Q: The target is the probable cyclic pyranopterin monophosphate synthase (MoaC) of Pyrobaculum aerophilum: MIVDISKKPDVFRYARASANADVKKCNTAVAAKAATVASRYLPFLHPLPLSATAWCKDGKFYVEGIAHWQTGVEMDVLFGVLVGLLGSGAVKIENLRVEIKQKQTTPPIIENVNTSEAPITREGDLVASAYGRMKVVNLDIVKNPVEKGHPIYAAQTAAALNAKRLCELLGGPCPSVQHFKIEIITSDSVEVRTFIKARDITPAPEALFSAGVALLTIWDMIKKYEKDENGQYPYTYISELHLD

The starting nanobody, numbered sequentially along its chain, is: EVQLVESGGGLVQPGGSLTLSCAASGFTFSTYDLAWYRQAPGKKRELVAGITTGGSTVYMDSVKGRFTISRDNAKNSVYLQMNSLRAEDTAVYYCARLDTSYWGQDYWGQGTLVTVSS

Co-folded model of the target and the binder:
Amino acid sequence: MIVDISKKPDVFRYARASANADVKKCNTAVAAKAATVASRYLPFLHPLPLSATAWCKDGKFYVEGIAHWQTGVEMDVLFGVLVGLLGSGAVKIENLRVEIKQKQTTPPIIENVNTSEAPITREGDLVASAYGRMKVVNLDIVKNPVEKGHPIYAAQTAAALNAKRLCELLGGPCPSVQHFKIEIITSDSVEVRTFIKARDITPAPEALFSAGVALLTIWDMIKKYEKDENGQYPYTYISELHLD
Amino acid sequence: EVQLVESGGGLVQPGGSLTLSCAASGFTFSTYDLAWYRQAPGKKRELVAGITTGGSTVYMDSVKGRFTISRDNAKNSVYLQMNSLRAEDTAVYYCARLDTSYWGQDYWGQGTLVTVSS
Repeated sequence: MIVDISKKPDVFRYARASANADVKKCNTAVAAKAATVASRYLPFLHPLPLSATAWCKDGKFYVEGIAHWQTGVEMDVLFGVLVGLLGSGAVKIENLRVEIKQKQTTPPIIENVNTSEAPITREGDLVASAYGRMKVVNLDIVKNPVEKGHPIYAAQTAAALNAKRLCELLGGPCPSVQHFKIEIITSDSVEVRTFIKARDITPAPEALFSAGVALLTIWDMIKKYEKDENGQYPYTYISELHLD
Repeated sequence: EVQLVESGGGLVQPGGSLTLSCAASGFTFSTYDLAWYRQAPGKKRELVAGITTGGSTVYMDSVKGRFTISRDNAKNSVYLQMNSLRAEDTAVYYCARLDTSYWGQDYWGQGTLVTVSS
């Protein structure tokens, strides 16, 4: 269920997200594009007219976005970082987080950066598994239905649907998925493991993507409870996301 | 001006009950989700219970079945009924307006202390 926002005013919404990853060349064009279409992939995001930019520096990948709209843009820019890193060939991503989110009456300034692309390889094993871990403050909320539905069941469904859809964002050949499995558990954090078997090309990026989508879906469903008094997420982030 | 004023805190014995109240003013109460958070000494602030504009509720597991959040839109008030209190429920309890329809502002009350000890 998409939450009713019909009475919320339009304001300028800004967010910047980042993650650590060791990639040779950053695919900032894919990241910026992915942020603008994130609502097509994360099931409870409201569509919005997002402007986004991406860059990398010193082992970190960044996406920032702005919209004059009724909802925040932090989930959109997190999605942009995830896809941008996968489009940059990342196999290990750490500390995917919101650095800052803001509402304001005047537009923030987003710097222009040069766009870049990097090819990813589709060679490798036809079976892939990924692991992800997300830190949350309110783990008990994850285990129970919220207004939008049950976070874990929604995440499983979102991941399964998205396991076939990364190539829409990256371009190139899509793996012919033969099997998809996902397990989500709650320990001291939210942990996800995905498994994908493909017929033709490696599904390793899709294993990472579906795991990341599962965690971002959960985050989006609980996010209003995760914010601190300043509207930030100091304790909520995806600490690790990697191939097994 | 937006105000959230908590009341009803105090000293109570284990197994006892308290009702916390939060009186809200300065905004259209019915259009916002409300919550109670708590902060024990040396710990980070954590969600206790939340209630949406539509009346849907969430609870942390340790309070489920013991605490009940409710809202009265006619009185611009949100309540936390706390039953079967335990020592670990000792904290400062804060009323919060979670979701804002207004420009750039989230609001928290100043808190009310609940002490559970014999």

A: All structures and outcomes here are computed predictions, with no experimental check.

Q: Gly104Tyr changes CDR3 of a binder that has no reliable pose, and so no dependable contacts. Does the mutant retain, exceed or fall short of the starting binding?

A: It roughly retains it, as predicted, and still has no settled position. The starting design stays the reference.

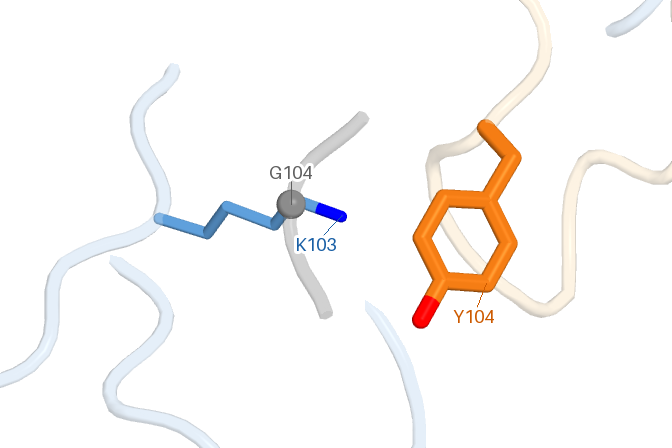
Gly104Tyr is shown with the old residue in gray, the new one in orange and target Lys103 in blue. Throughout, dashed lines are the polar contacts of just the one model drawn; the text goes by what most predictions agree on, which may be fewer bonds.

Q: What is the binding consequence of Ser56Trp+Gly104Tyr, in CDR2 and CDR3, where neither original residue has a defined partner?

A: Predicted binding is just as poor. The placement remains uncertain, and neither mutation is kept.

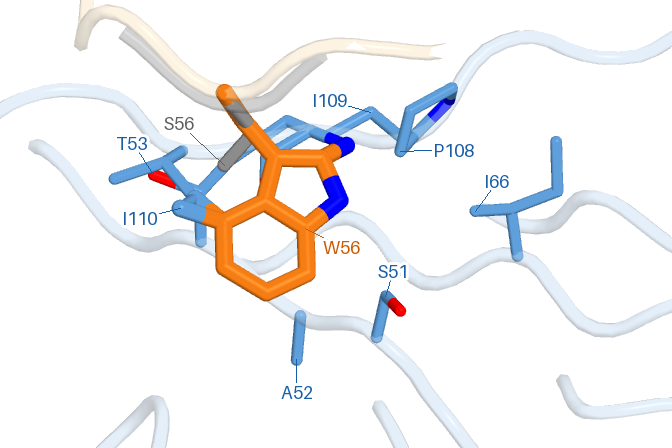
Ser56Trp is shown with target Ser51, Ala52, Thr53, Ile66 and Pro108 to Ile110.

Q: Ser101 in CDR3 also lacks a defined partner. Does Ser101Tyr weaken or strengthen the grip?

A: Neither: the modelled grip is equally poor, with no trustworthy contacts to interpret. The reference stands.

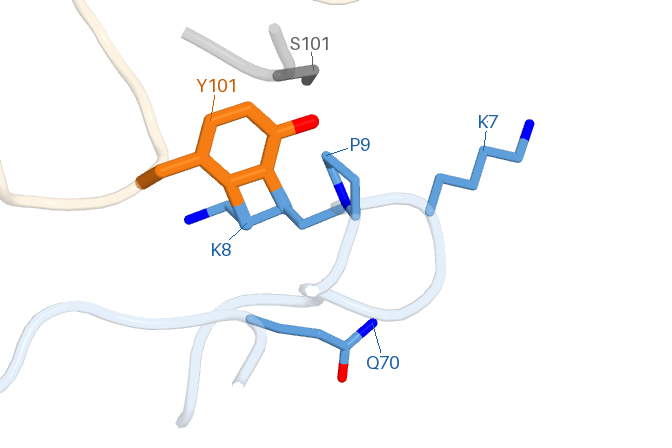
Ser101Tyr is shown with target Lys7, Lys8, Pro9 and Gln70.

Q: Trp103Glu+Gln105Phe replaces two more CDR3 residues without assignable contacts. Does it match, exceed or fall short of the reference?

A: It exceeds it in predicted binding and becomes the reference. A pose emerges, with binder Glu103 grazing target Lys103 and binder Phe105 grazing target Glu229. An acid may suit this lysine-rich surface, but such faint contacts explain little, and neither mutation can be credited alone.

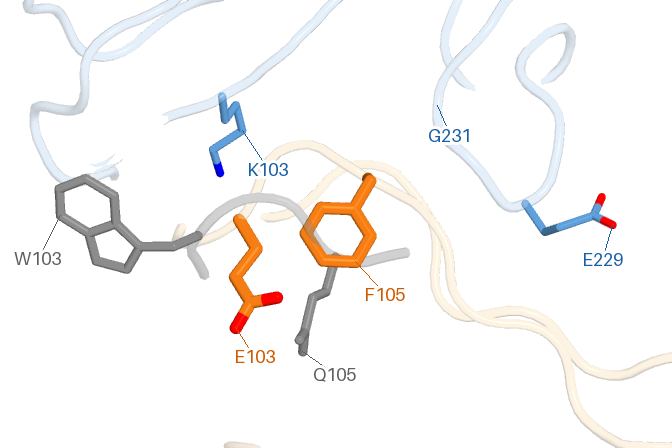
Trp103Glu+Gln105Phe is shown with target Lys103, Glu229 and Gly231.

Q: Phe105Tyr adds a hydroxyl to the ring that brushes target Glu229. What follows for binding?

A: Predicted binding is about unaltered, so Phe105 stays. The tyrosine only skims target Lys103. Binder Asp99 trades a salt bridge with target Lys8 for bridges with Lys103 and Lys227, and binder Tyr102 hydrogen-bonds to the backbone of target Lys7, apparently for no net gain.

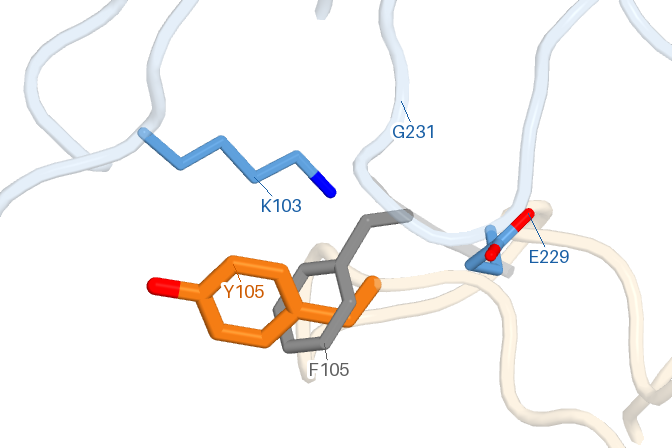
Phe105Tyr is shown with target Lys103, Glu229 and Gly231.

Q: Thr52 in CDR2 rests against target Glu147. Does Thr52Tyr loosen or tighten the hold?

A: It loosens the predicted hold and is dropped. The binder no longer has a reliable pose, perhaps because a bulky ring cannot fit where the small threonine sits.

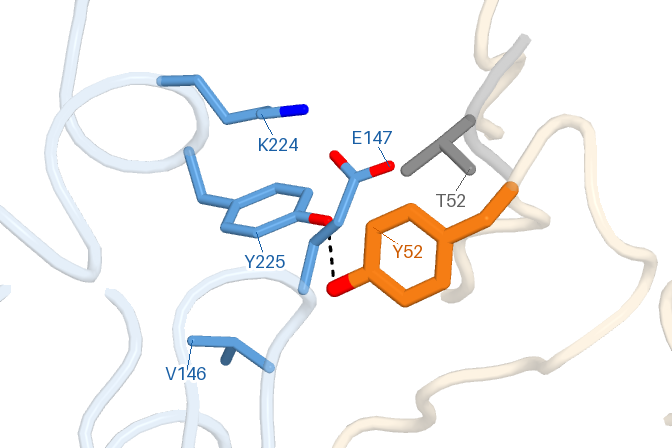
Thr52Tyr is shown with target Val146, Glu147, Lys224 and Tyr225.

Q: Thr52Tyr+Thr100Pro+Gly104Tyr also alters two CDR3 residues, which lightly touch target Lys8 and Lys103 respectively. Does it equal, beat or fall short of the reference?

A: It falls short in the prediction and is set aside. The pose is again uncertain. Thr52Tyr could account for that by itself, so little is learned about the other two mutations.

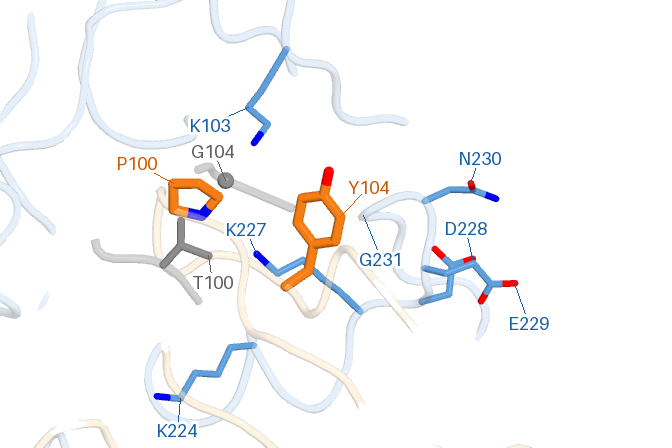
Gly104Tyr+Thr100Pro is shown with target Lys103, Lys224 and Lys227 to Gly231.

Q: Binder Ser56 makes no consistent contact in the reference. How would you sum up the effect of Ser56Trp alone?

A: Greatly enhanced predicted binding, making this the reference. The tryptophan lies across target Pro145, Val146 and Glu147, probably covering loop surface that serine cannot reach. Binder Thr52 gains a hydrogen bond to target Glu147, binder Leu98 meets target Lys224, and binder Asp99 pairs with target Lys227. A like-charge approach between binder Asp33 and target Glu147 disappears, though so does a backbone hydrogen bond from binder Leu47 to target Asn138. Since Ser56Trp+Gly104Tyr does nothing for the starting design, the tryptophan may need an established pose to help.

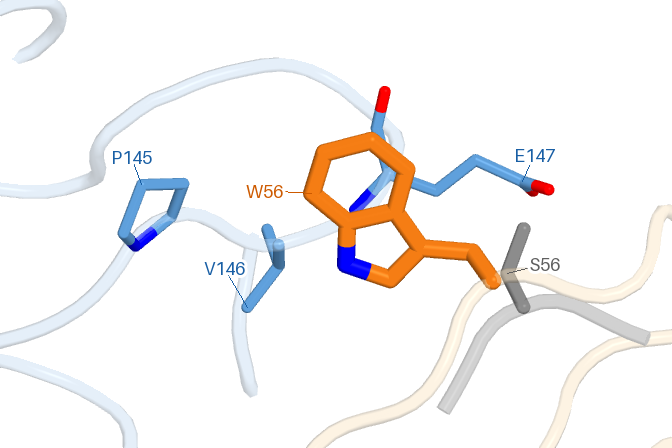
Ser56Trp is shown with target Pro145, Val146 and Glu147.

Q: Consider Gly50Ala+Thr52Tyr+Leu98Asp. In CDR2, Gly50 has no steady partner and Thr52 bonds to target Glu147, while Leu98 in CDR3 leans on target Lys224 and Tyr225. Is the grip weaker or stronger?

A: Far weaker, as modelled, and the reference stays. No dependable pose remains, as with every mutant carrying Tyr52. Crowding and loss of the threonine's hydrogen bond are plausible causes, though the other mutations may contribute.

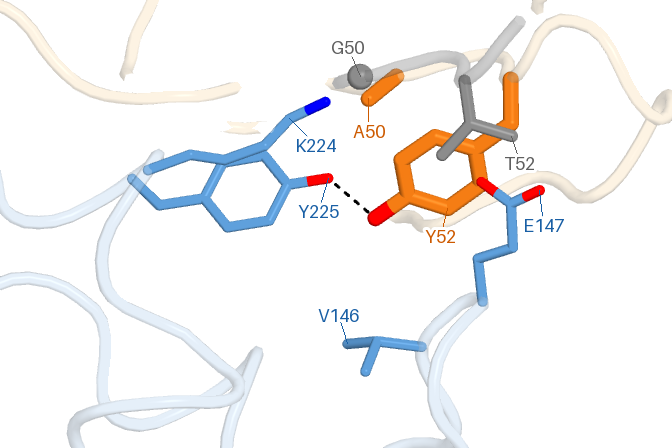
Thr52Tyr+Gly50Ala is shown with target Val146, Glu147, Lys224 and Tyr225.

Q: Asp99Ser removes a CDR3 salt bridge to target Lys227. Is binding retained, improved or reduced?

A: It is predicted to be roughly retained, and Asp99 stays. The serine finds no steady partner, but binder Thr100 now meets target Lys8, and binder Ser101 moves from target Thr71 to Lys223 and Lys224, while binder Leu98 loses target Lys224. The new packing may offset the losses.

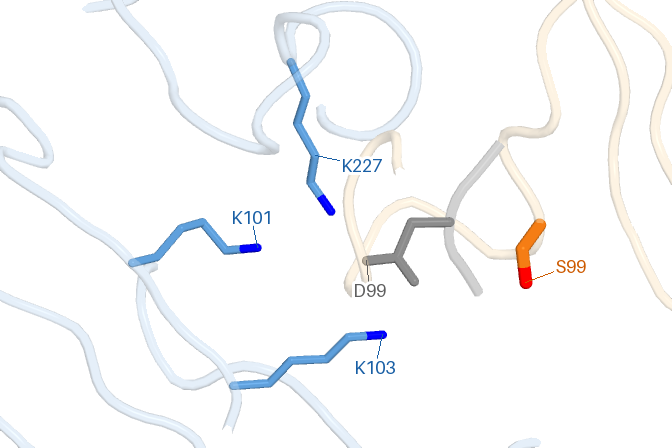
Asp99Ser is shown with target Lys101, Lys103 and Lys227.

Q: In CDR2, Trp56 covers target Pro145 to Glu147, and Tyr59 just reaches target Asp140 and Ile141. What does Trp56Phe+Tyr59Leu do to binding?

A: It reduces predicted binding and is not kept. Phe56 touches the same three residues, while Leu59 has no lasting contact. Binder Met60 gains target Asp140 and Ile141, and binder Asp99 bridges to target Lys101, but binder Tyr102 loses target Lys8. The smaller ring may cover the loop less fully, although its effect cannot be separated from that of Tyr59Leu.

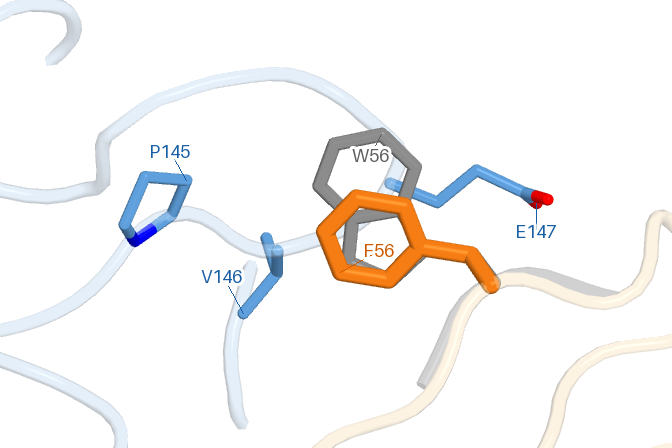
Trp56Phe is shown with target Pro145, Val146 and Glu147.

Q: Binder Val58 sits against target Ile141 and Tyr225, Leu98 against target Lys224 and Tyr225, and the Gly104 backbone hydrogen-bonds to target Lys103. Does Val58Leu+Leu98Glu+Gly104Tyr match, exceed or trail the reference?

A: It exceeds it in computed binding and becomes the reference. The pose shifts. Leu58 keeps the valine's partners, Glu98 forms a salt bridge with target Lys224, and Tyr104 lies along target Lys227, Glu229, Asn230 and Gly231. Target Lys227 loses binder Asp99 but bonds to the backbone of binder Glu103, and binder Met60 settles on target Asp140 and Ile141. Charge pairing and broader packing probably help, but no single mutation can claim the gain.

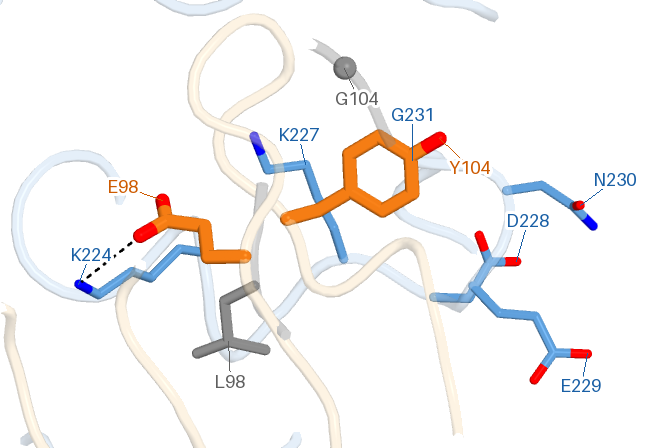
Gly104Tyr+Leu98Glu is shown with target Lys224 and Lys227 to Gly231.

Q: Glu98Asp+Ser101Tyr shortens the acid on target Lys224 and replaces a serine whose backbone bonds to target Arg13. What is the consequence?

A: Predicted binding is probably reduced, so the reference holds. Asp98 keeps the salt bridge but loses the packing. Tyr101 contacts target Ile5, Lys8, His46 and Thr71, hydrogen-bonding to the histidine. Among other changes, binder Lys64 loses its bond to target Asn144, and binder Tyr104 leaves target Glu229. Accommodating the new ring may cost contacts elsewhere, or the shorter acid may fit less well.

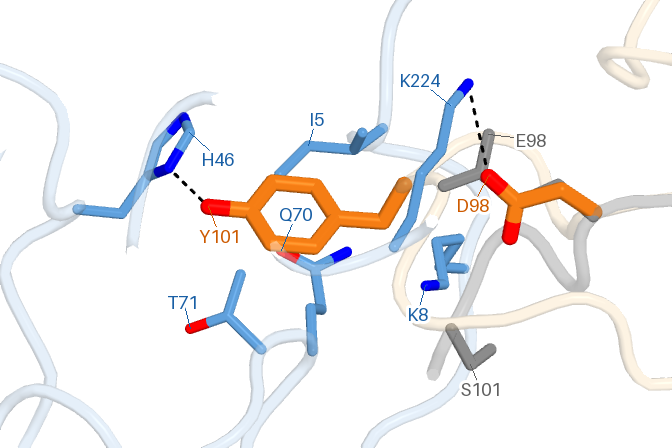
Glu98Asp+Ser101Tyr is shown with target Ile5, Lys8, His46, Gln70, Thr71 and Lys224.

Q: Thr31 in CDR1 grazes target Lys7, while Tyr102 in CDR3 rests on target Lys103 and bonds through its backbone to target Lys227. Does Thr31Glu+Tyr102Asp weaken or strengthen the grip?

A: It strengthens the predicted grip and becomes the reference. Glu31 forms a salt bridge with target Lys7, and Asp102 with target Lys101 and Lys227. Binder Glu103 adds one with target Lys148. Together these attractions seem to outweigh placing Asp102 near the like-charged target Glu74.

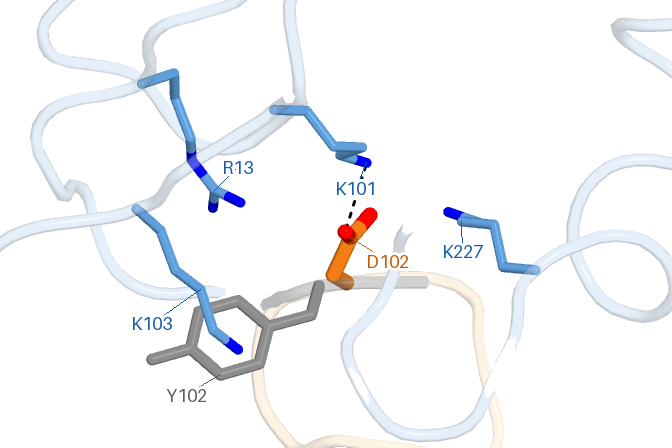
Tyr102Asp is shown with target Arg13, Lys101, Lys103 and Lys227.

Q: Which design is best overall?

A: The one carrying Thr31Glu+Ser56Trp+Val58Leu+Leu98Glu+Tyr102Asp+Trp103Glu+Gly104Tyr+Gln105Phe, which has a confidently modelled interface and is predicted to bind far better than the start: EVQLVESGGGLVQPGGSLTLSCAASGFTFSEYDLAWYRQAPGKKRELVAGITTGGWTLYMDSVKGRFTISRDNAKNSVYLQMNSLRAEDTAVYYCAREDTSDEYFDYWGQGTLVTVSS

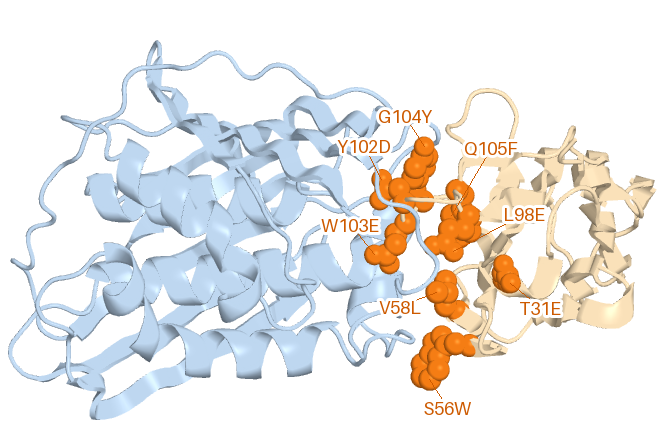
The final complex is shown with the target in pale blue, the binder in pale orange and the mutated side chains as orange spheres.

Q: What does this target want from a binder?

A: The predictions favor acids facing its lysines: binder Glu31 for target Lys7, Asp33 for Lys224, Asp102 for Lys101 and Lys227, and Glu103 for Lys148 and Lys223. Not every bridge looks essential. Binder Asp99, finally paired with target Lys103, tolerates serine in an earlier reference, and the bridge from binder Glu98 is not evident in the final interface.

They also favor broad side chains on the target's loops: above all Trp56 on target Pro145 to Glu147, and probably Tyr104 on target Lys227 and Glu229 to Gly231. Hydrophobic binder residues Leu47, Leu58, Met60 and Phe105 cover the patch around target Ile141 and Tyr225, while position 52 appears to want a small hydrogen-bonding residue such as threonine.

The clearest thing to avoid in the binder is tyrosine at 52. Phe56 with Leu59 is also disfavored, and probably Asp98 with Tyr101, though those verdicts apply only to the pairs.